# Minibinder variants against a PC4 C-terminal domain-containing protein

The target was a transcriptional coactivator p15 (PC4) C-terminal domain-containing protein from unclassified Candidatus Margulisiibacteriota.

Target sequence: MSDNQIKEIGFIEKNNKSRYVVTTTEWRNNHYFDIREYYVDDGDEWKPTKKGVRLSVEFLPELMDMLKKVEIDTKVKKE

Starting binder sequence: SEKRRVVEALKRLYREGRESGKLSSDDLTEIASEILRRYFSSQYVAFFFIFGMSGDVSVEEYELLLEDILEAAEQ

Predicted starting complex, target first:
């Protein structure tokens, strides 16, 4: 029942044809986090790409700690 | 069924591709995903793609993945 389920947590819009999508999945009693670029073409279907990483959720706390340490200049002219 | 026939063909493709040494796991997963899109809804294809792209999927794990997808799609 839950074994082949992807949960979309959210996405970050990269441009009008591309997104970074965060999902979680469960398969055969293992739980995974995935962040991956998806694209849409003329078919209106968002498709995953090779650009991404899947990791066991066991590693999420460690990843989150490292992300908190990232310093970025969000005032750059990317608005 | 047509879905069953596709799954059996993809299992063979993966086993033979891995045994030949000509194609990487990622290459085989890209090919298989494009074929699966013709027969399975996008949710199942995305699930398959994410697990196939690890580069370390054994033939046995890949076959189980395809069987689980087929079972879910037909039930």
């Amino acid at each position: 029942m839950s074994d082949n389920q992807i949960k979309e947590i959210g996405f970050i819009e990269k441009n009008n044809k591309s997104r970074y999508v965060v999902t979680t999945t469960e398969w055969r009693n293992n739980h995974y986090f995935d962040i991956r670029e998806y694209y849409v073409d003329d078919g209106d279907e968002w498709k995953p790409t090779k650009k991404g990483v899947r990791l066991s959720v066991e590693f999420l706390p460690e990843l989150m700690d490292m992300l908190k340490k990232v310093e970025i200049d969000t005032k750059v002219k990317k608005e | 069924s047509e879905k069953r026939r596709v799954v059996e063909a993809l299992k063979r493709l993966y086993r033979e591709g891995r045994e030949s040494g000509k194609l990487s796991s990622d290459d085989l997963t890209e090919i298989a995903s494009e074929i699966l899109r013709r027969y399975f809804s996008s949710q199942y294809v995305a699930f398959f793609f994410i697990f196939g792209m690890s580069g370390d999927v054994s033939v046995e794990e890949y076959e189980l993945l395809l069987e689980d997808i087929l079972e879910a799609a037909e039930q």

All structures and effects on binding were computed, not measured.

## Trial 1: Phe51His

Phe51, in binder helix 3, packed against target Thr25, Trp27, Tyr32 and Arg54, and its backbone hydrogen-bonded to that arginine. With histidine here, the modelled interaction became stronger, and the variant became the incumbent, the best design so far. His51 retained the contacts with target Trp27 and Tyr32 and hydrogen-bonded to Thr25 and Arg54. A small, polar ring probably suited this partly aromatic, partly polar site.

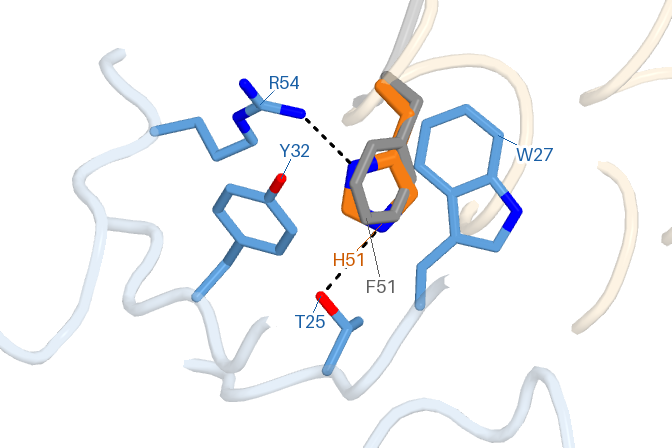
Phe51His, with the old side chain in gray, the new one in orange, and target Thr25, Trp27, Tyr32 and Arg54 in blue. In every panel, a dashed line is a polar contact in that particular model; some don't hold up in repeat predictions, and the text doesn't count them.

## Trial 2: Arg37Gln + Ile50Tyr + Ser54Glu

Arg37, in binder helix 2, formed a salt bridge with target Glu45 and lay against the like-charged Lys47. Binder Ile50 (helix 3) contacted target Asp34 and Arg54, the latter also touched by the binder's loop residue Ser54. The modelled interaction became much weaker. No reliable binding arrangement emerged; removing the salt bridge or crowding binder position 50 could have contributed.

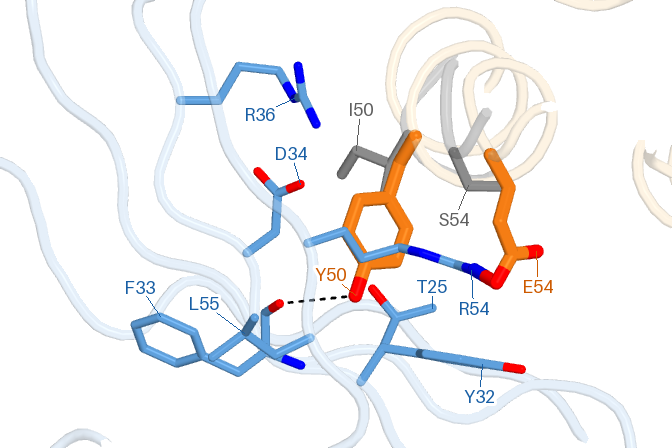
Ile50Tyr and Ser54Glu, with target residues including Asp34, Arg36 and Arg54.

## Trial 3: Ser42Asp + Phe49Met + Leu65Arg

Binder Ser42 (helix 3) grazed target Glu45, binder Phe49 rested on target Arg36, Pro48, Thr49 and Lys50, and binder Leu65 (helix 4) met target Trp27. Together, the changes greatly weakened the modelled interaction. The binder could not be placed with confidence. An acid introduced near a glutamate, a lost ring and a charge at a hydrophobic contact were all plausible causes.

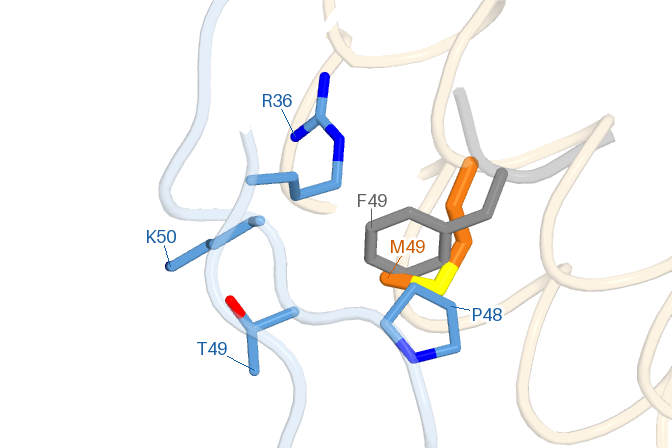
Phe49Met beside target Arg36, Pro48, Thr49 and Lys50.

## Trial 4: Arg37Gln + Phe47Gln

Binder Arg37 paired with target Glu45, while binder Phe47 (helix 3) spanned target Asn4, Ile6, Thr25 and Trp27. A far weaker modelled interaction resulted, with no dependable geometry for the complex. Glutamine supplies neither a charge nor a broad hydrophobic face, so either change may have been costly.

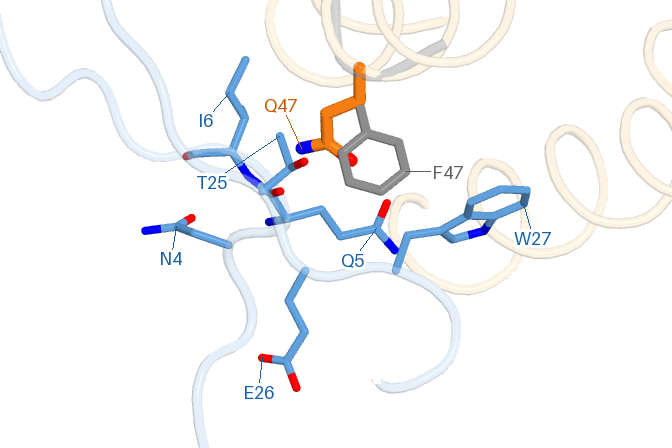
Phe47Gln with target residues including Asn4, Ile6, Thr25 and Trp27.

## Trial 5: Ile50Phe

Binder Ile50 sat against Asp34 and Arg54 on the target's strands. This single change left the modelled interaction much weaker and the binder's placement uncertain. Since both residues are hydrophobic, shape was the likely problem: a rigid ring may not have fitted the space occupied by the compact, branched isoleucine.

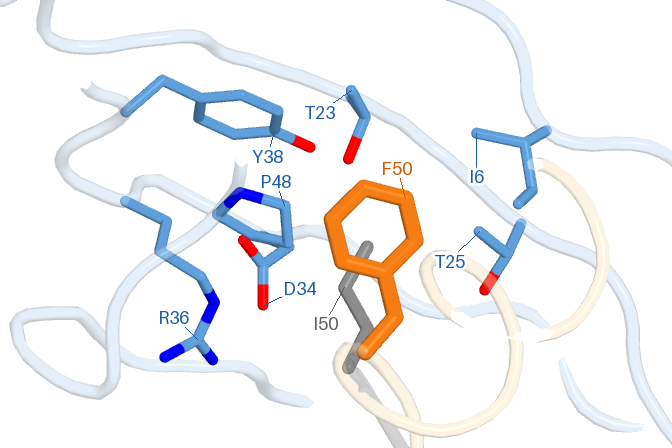
Ile50Phe with target residues including Thr23, Thr25, Asp34 and Arg36.

## Trial 6: Ser54Gln + Leu65His

Binder Ser54 touched target Arg54, and binder Leu65 leaned on target Trp27. The modelled interaction weakened sharply. Without a trustworthy complex, the cause remained open, although glutamine needs more room than serine and histidine is less hydrophobic than leucine.

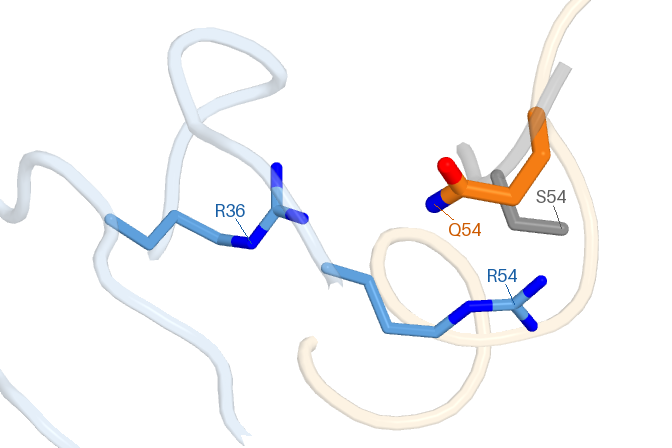
Ser54Gln near target Arg36 and Arg54.

## Trial 7: Gln43Leu + Phe47Met + Ser54Val

Binder Gln43 (helix 3) brushed target Gln5 and Ile6, binder Phe47 covered the patch from target Asn4 to Trp27, and binder Ser54 adjoined target Arg54. The variant's modelled interaction was weaker than the incumbent's. Leu43 packed on target Ile6 and Val54 still met target Arg54, but Met47 retained only target Trp27. Binder Asp68 and Ala72 also lost touch with target Asn4. Reduced coverage of the target's N-terminal segment probably outweighed the new leucine contact.

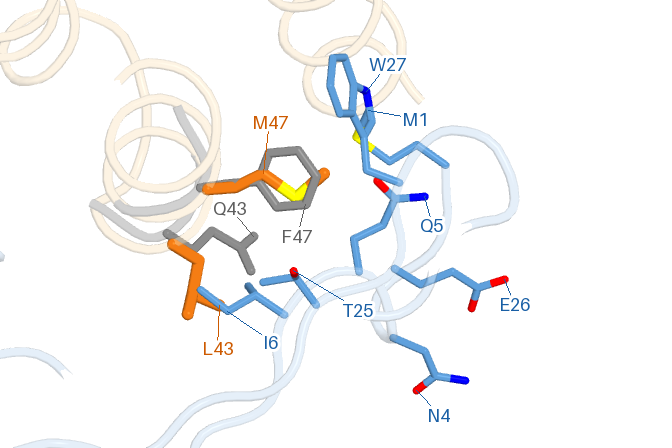
Phe47Met and Gln43Leu with target residues including Asn4, Gln5, Ile6 and Trp27.

## Trial 8: Glu30Ile + Ser42Asp + Phe49Tyr

Glu30, in binder helix 2, formed a salt bridge with target Lys50. Binder Ser42 lay just within reach of target Glu45, and binder Phe49 contacted target Arg36 and the Pro48–Lys50 loop. This combination weakened the modelled interaction. Tyr49 hydrogen-bonded to the backbone of target Lys50, but Ile30 had no persistent partner and Asp42 pressed against the like-charged target Glu45. The electrostatic costs may have masked any benefit from tyrosine.

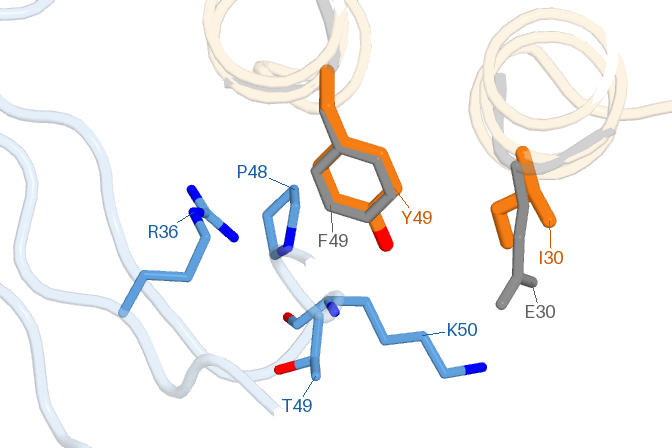
Phe49Tyr and Glu30Ile with target Arg36, Pro48, Thr49 and Lys50.

## Trial 9: Ala46Thr + Phe49Tyr

Binder Ala46 (helix 3) made only marginal contact with target Ile6, Tyr38 and Pro48, while binder Phe49 lay on target Arg36 and the Pro48–Lys50 loop. The modelled interaction grew stronger, and both changes entered the incumbent. Thr46 packed against target Ile6 and Tyr38, apparently filling space that alanine had left open. Tyr49 gave up target Arg36 but stayed on the loop and hydrogen-bonded to the Lys50 backbone. Either change, or both, could account for the gain.

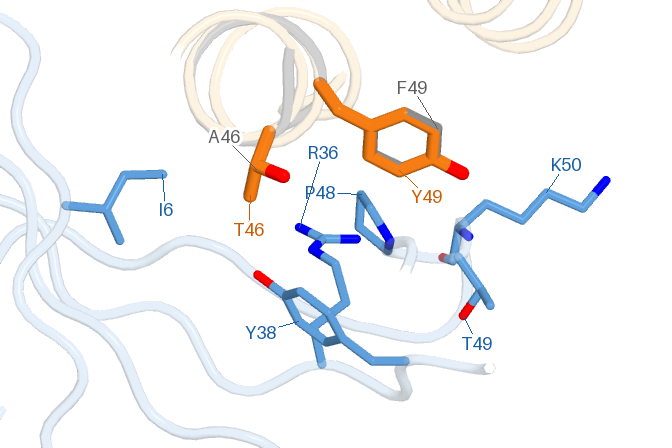
Phe49Tyr and Ala46Thr with target Ile6, Arg36, Tyr38 and the Pro48–Lys50 loop.

## Trial 10: Tyr49Phe + Leu65Phe

Binder Tyr49 packed on the target's Pro48–Lys50 loop and bonded to its backbone; binder Leu65 contacted target Trp27. The result was a much weaker modelled interaction. Both phenylalanines kept the packing partners, but the hydrogen bond disappeared, and binder Phe47, Ser54 and Ala72 each lost a contact. New salt bridges from binder Asp27 and Glu30 to target Lys50 did not compensate. Because earlier incumbents had tolerated Phe49, added bulk at binder position 65 may also have mattered.

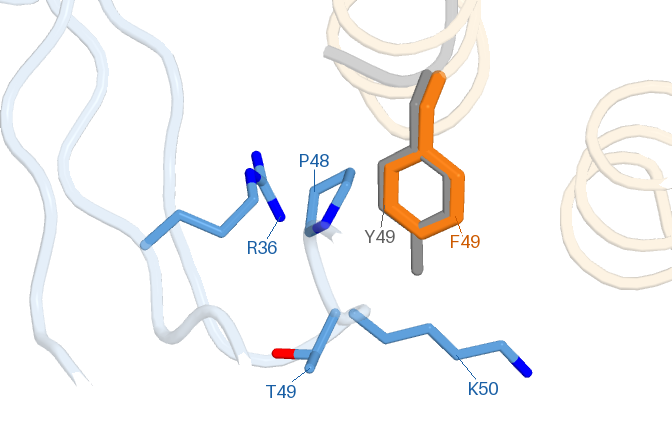
Tyr49Phe against target Arg36, Pro48, Thr49 and Lys50.

## Trial 11: Tyr44Leu + Leu64Ala + Asp68Asn

Binder Tyr44 (helix 3) had no consistent target contact. In binder helix 4, Leu64 touched target Arg28, and Asp68 formed a salt bridge with that arginine and hydrogen bonds with target Trp27 and Asn4. These changes strengthened the modelled interaction and were all carried forward.

Leu44 reached target Asn4, and Ala64 met target Trp27. Asn68 contacted target Ser2, Asp3 and Trp27 and hydrogen-bonded to the Asp3 backbone. Binder Gln43 gained a hydrogen bond to the target Asn4 backbone, and binder Ser42 one to target Glu45. Closer engagement of the target's N-terminus probably more than repaid the lost salt bridge.

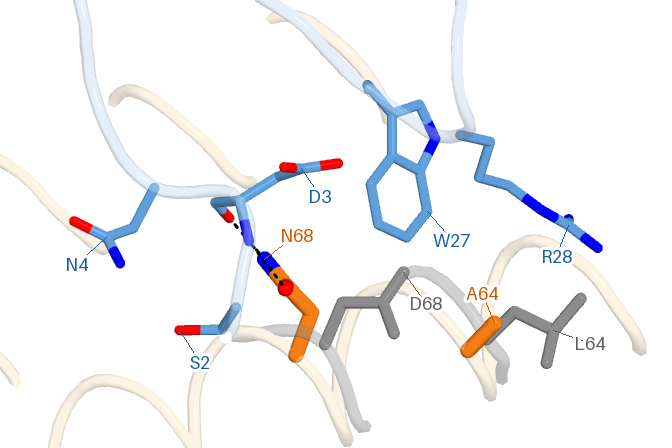
Asp68Asn and Leu64Ala with target Ser2, Asp3, Asn4, Trp27 and Arg28.

## Trial 12: Ile50Arg + His51Val

Binder Ile50 packed on target Asp34 and Arg54, while binder His51 hydrogen-bonded to target Thr25 and Arg54 and lay against Trp27 and Tyr32. The modelled interaction was far weaker, and no convincing complex was obtained. Valine could not reproduce histidine's side-chain hydrogen bonds, and the new arginine may have been too long or repelled by target Arg54.

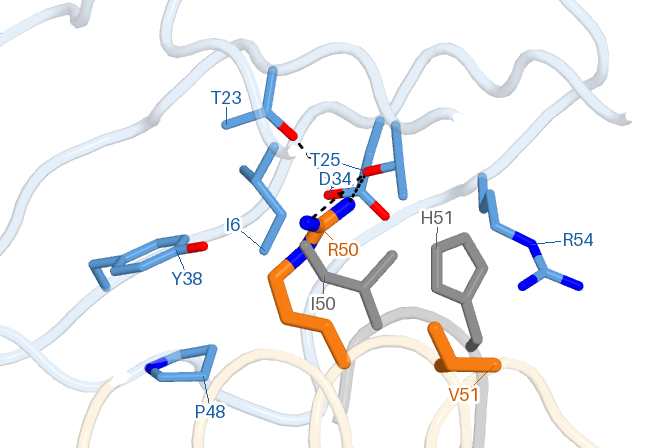
Ile50Arg and His51Val with target residues including Thr25, Asp34 and Arg54.

## Trial 13: Glu61Gln + Ala64Leu + Asn68His

In binder helix 4, Glu61 hydrogen-bonded to target Trp27 and touched Arg28, Ala64 abutted target Trp27, and Asn68 engaged target Ser2, Asp3 and Trp27. Replacing all three made the modelled interaction weaker. Gln61 and Leu64 only skimmed target Trp27 and Arg28. His68 kept target Trp27 and bonded to Gln5, while binder Leu44 and Phe47 traded target Asn4 for Gln5. This rearranged N-terminal contact and the looser fit of helix 4 were both possible causes.

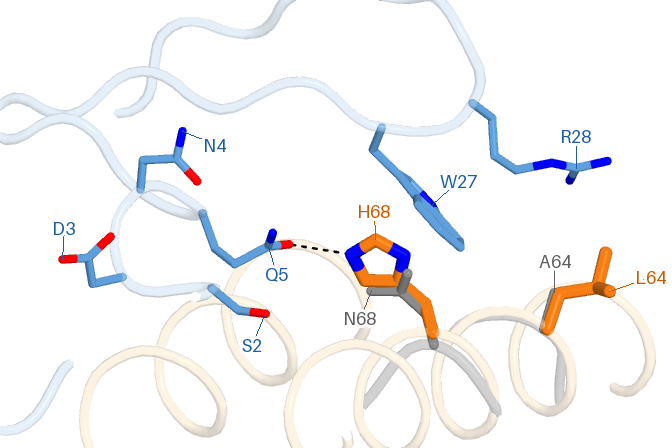
Asn68His and Ala64Leu with target Ser2 through Gln5, Trp27 and Arg28.

## Trial 14: Asn68Asp

Binder Asn68 contacted target Ser2, Asp3 and Trp27 and bonded to the Asp3 backbone. Restoring the original aspartate weakened the modelled interaction. Asp68 regained its bonds to target Trp27 and Arg28 but left Ser2 and Asp3, and binder Glu61 lost its contacts with target Trp27 and Arg28. This isolated reversal supported a contribution from asparagine in trial 11, probably because a neutral amide could approach the acidic target Asp3 more readily.

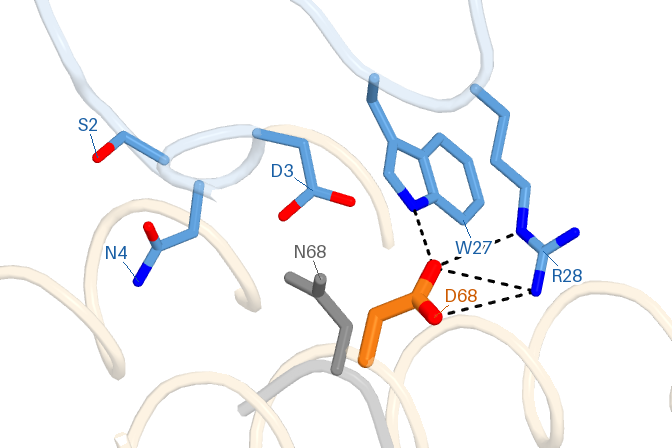
Asn68Asp with target Ser2, Asp3, Asn4, Trp27 and Arg28.

## Trial 15: Ile50Met + Ala64Gln

Binder Ile50 rested on target Asp34 and Arg54, and binder Ala64 on target Trp27. With both lengthened, the modelled interaction became much weaker. Met50 retained target Asp34 but exchanged Arg54 for Ile6. Gln64 kept target Trp27 and added a hydrogen bond to Arg28. The contacts did not explain so large a loss, although it was consistent with a need for isoleucine's shape at binder position 50.

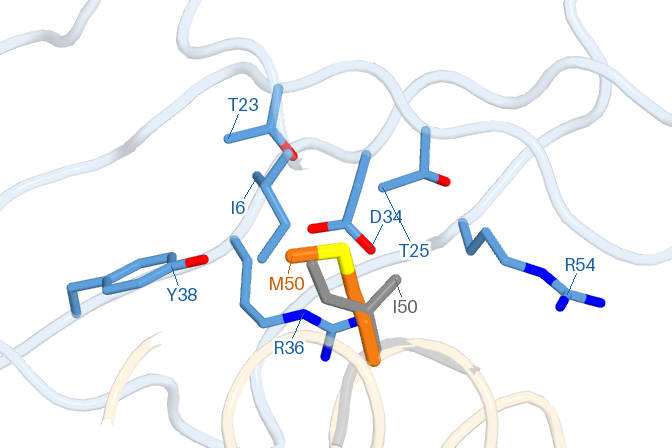
Ile50Met with target residues including Ile6, Asp34 and Arg54.

## Trial 16: Phe47Leu + Glu71Lys

Binder Phe47 bridged target Asp3, Asn4, Ile6, Thr25 and Trp27, and binder Glu71 (helix 4) touched target Ser2. A weaker modelled interaction followed. Leu47 contacted target Gln5, Ile6 and Thr25 but missed Trp27, and Lys71 found no lasting partner. Binder Gln43 and Leu44 also released target Asn4. Leucine may have been too small to link the target's N-terminus to Trp27, though the charge reversal could share responsibility.

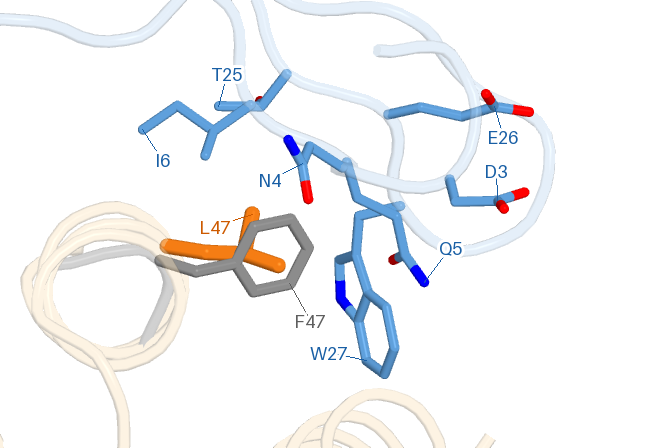
Phe47Leu with target Asp3 through Ile6 and Thr25 through Trp27.

## Trial 17: Glu61Arg

Binder Glu61 hydrogen-bonded to target Trp27 and packed against Arg28. Reversing its charge greatly weakened the modelled interaction. Arg61 lost that bond and placed a positive charge near target Arg28, making repulsion the likely cause. The disturbance appeared to spread, as binder His51 lost its hydrogen bond to target Arg54 and binder Gln43 its bond to target Asn4.

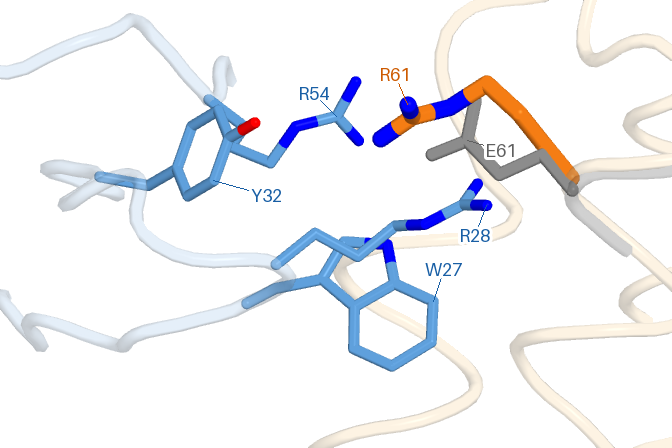
Glu61Arg near target Trp27, Arg28, Tyr32 and Arg54.

## Trial 18: His51Trp + Glu60Tyr

Binder His51 hydrogen-bonded to target Thr25 and Arg54, and binder Glu60 (helix 4) formed a salt bridge with target Arg28. The modelled interaction came out far weaker. Trp51 still bonded to target Thr25 and packed on Trp27 and Tyr32, but bonded to Arg54 through its own backbone. Tyr60 scarcely reached target Arg28, and several contacts with the target's N-terminus vanished. Both the larger ring and the missing salt bridge may have contributed.

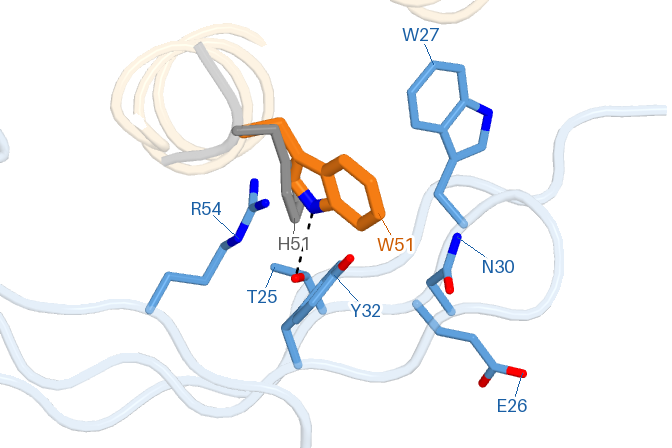
His51Trp with target residues including Thr25, Trp27, Tyr32 and Arg54.

## Trial 19: Phe47Glu + Glu71Arg

Binder Phe47 lay between the target's N-terminal segment and its Thr25 and Trp27, while binder Glu71 contacted target Ser2. These changes made the modelled interaction much weaker. Glu47 touched only target Gln5, Arg71 made no stable contact, and binder His51 lost its bond to target Thr25. A carboxylate was probably ill suited to the hydrophobic surface of target Ile6 and Trp27, although its effect was not separated from that of Arg71.

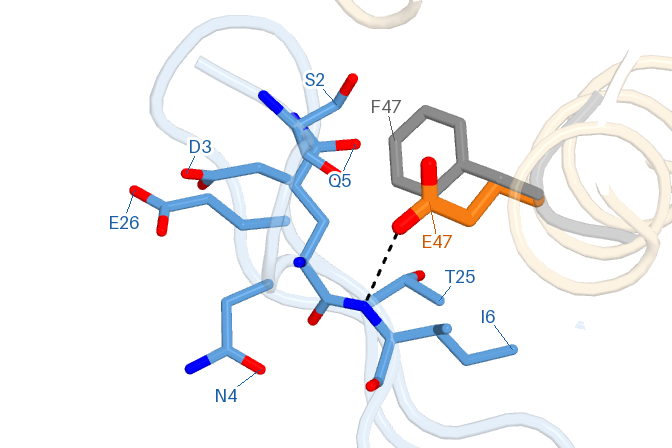
Phe47Glu with target Ser2 through Ile6, Thr25 and Glu26.

## Overall best design

The best design was that of trial 11, carrying Tyr44Leu + Ala46Thr + Phe49Tyr + Phe51His + Leu64Ala + Asp68Asn. Its interface was confidently predicted, and its modelled interaction was much stronger than that of the starting binder.

Final binder sequence: SEKRRVVEALKRLYREGRESGKLSSDDLTEIASEILRRYFSSQLVTFFYIHGMSGDVSVEEYEALLENILEAAEQ

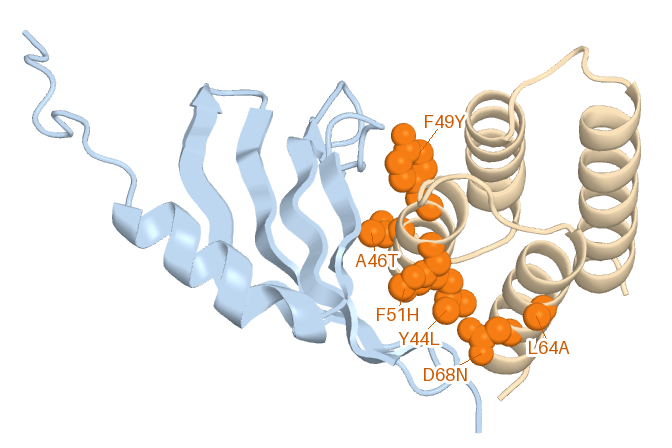
The final complex, with the target in pale blue, the binder in pale orange and the side chains that differ from the start as orange spheres.

## What the predictions favored

Binder helix 3 carried the center of the interface. The predictions favored a broad hydrophobic ring at position 47 (Phe) across target Ile6, Thr25 and Trp27, a compact branched residue at 50 (Ile), and a small hydrogen-bonding ring at 51 (His). Thr46 against target Ile6 and Tyr38 and Tyr49 on the target's Pro48–Lys50 loop were favored as a pair.

In binder helix 4, the predictions favored acids at 60 and 61 near target Arg28, alanine at 64 and leucine at 65 against target Trp27, and a neutral amide at 68. Binder Asn68, Gln43 and Leu44 together engaged the target's N-terminus.

The clearest changes to avoid, each tested alone, were phenylalanine at binder position 50, arginine at 61 and aspartate at 68. Evidence from combined changes also argued, less firmly, against replacing binder Phe47, Arg37 or Leu65, enlarging Ser54, or placing an acid at 42 beside target Glu45.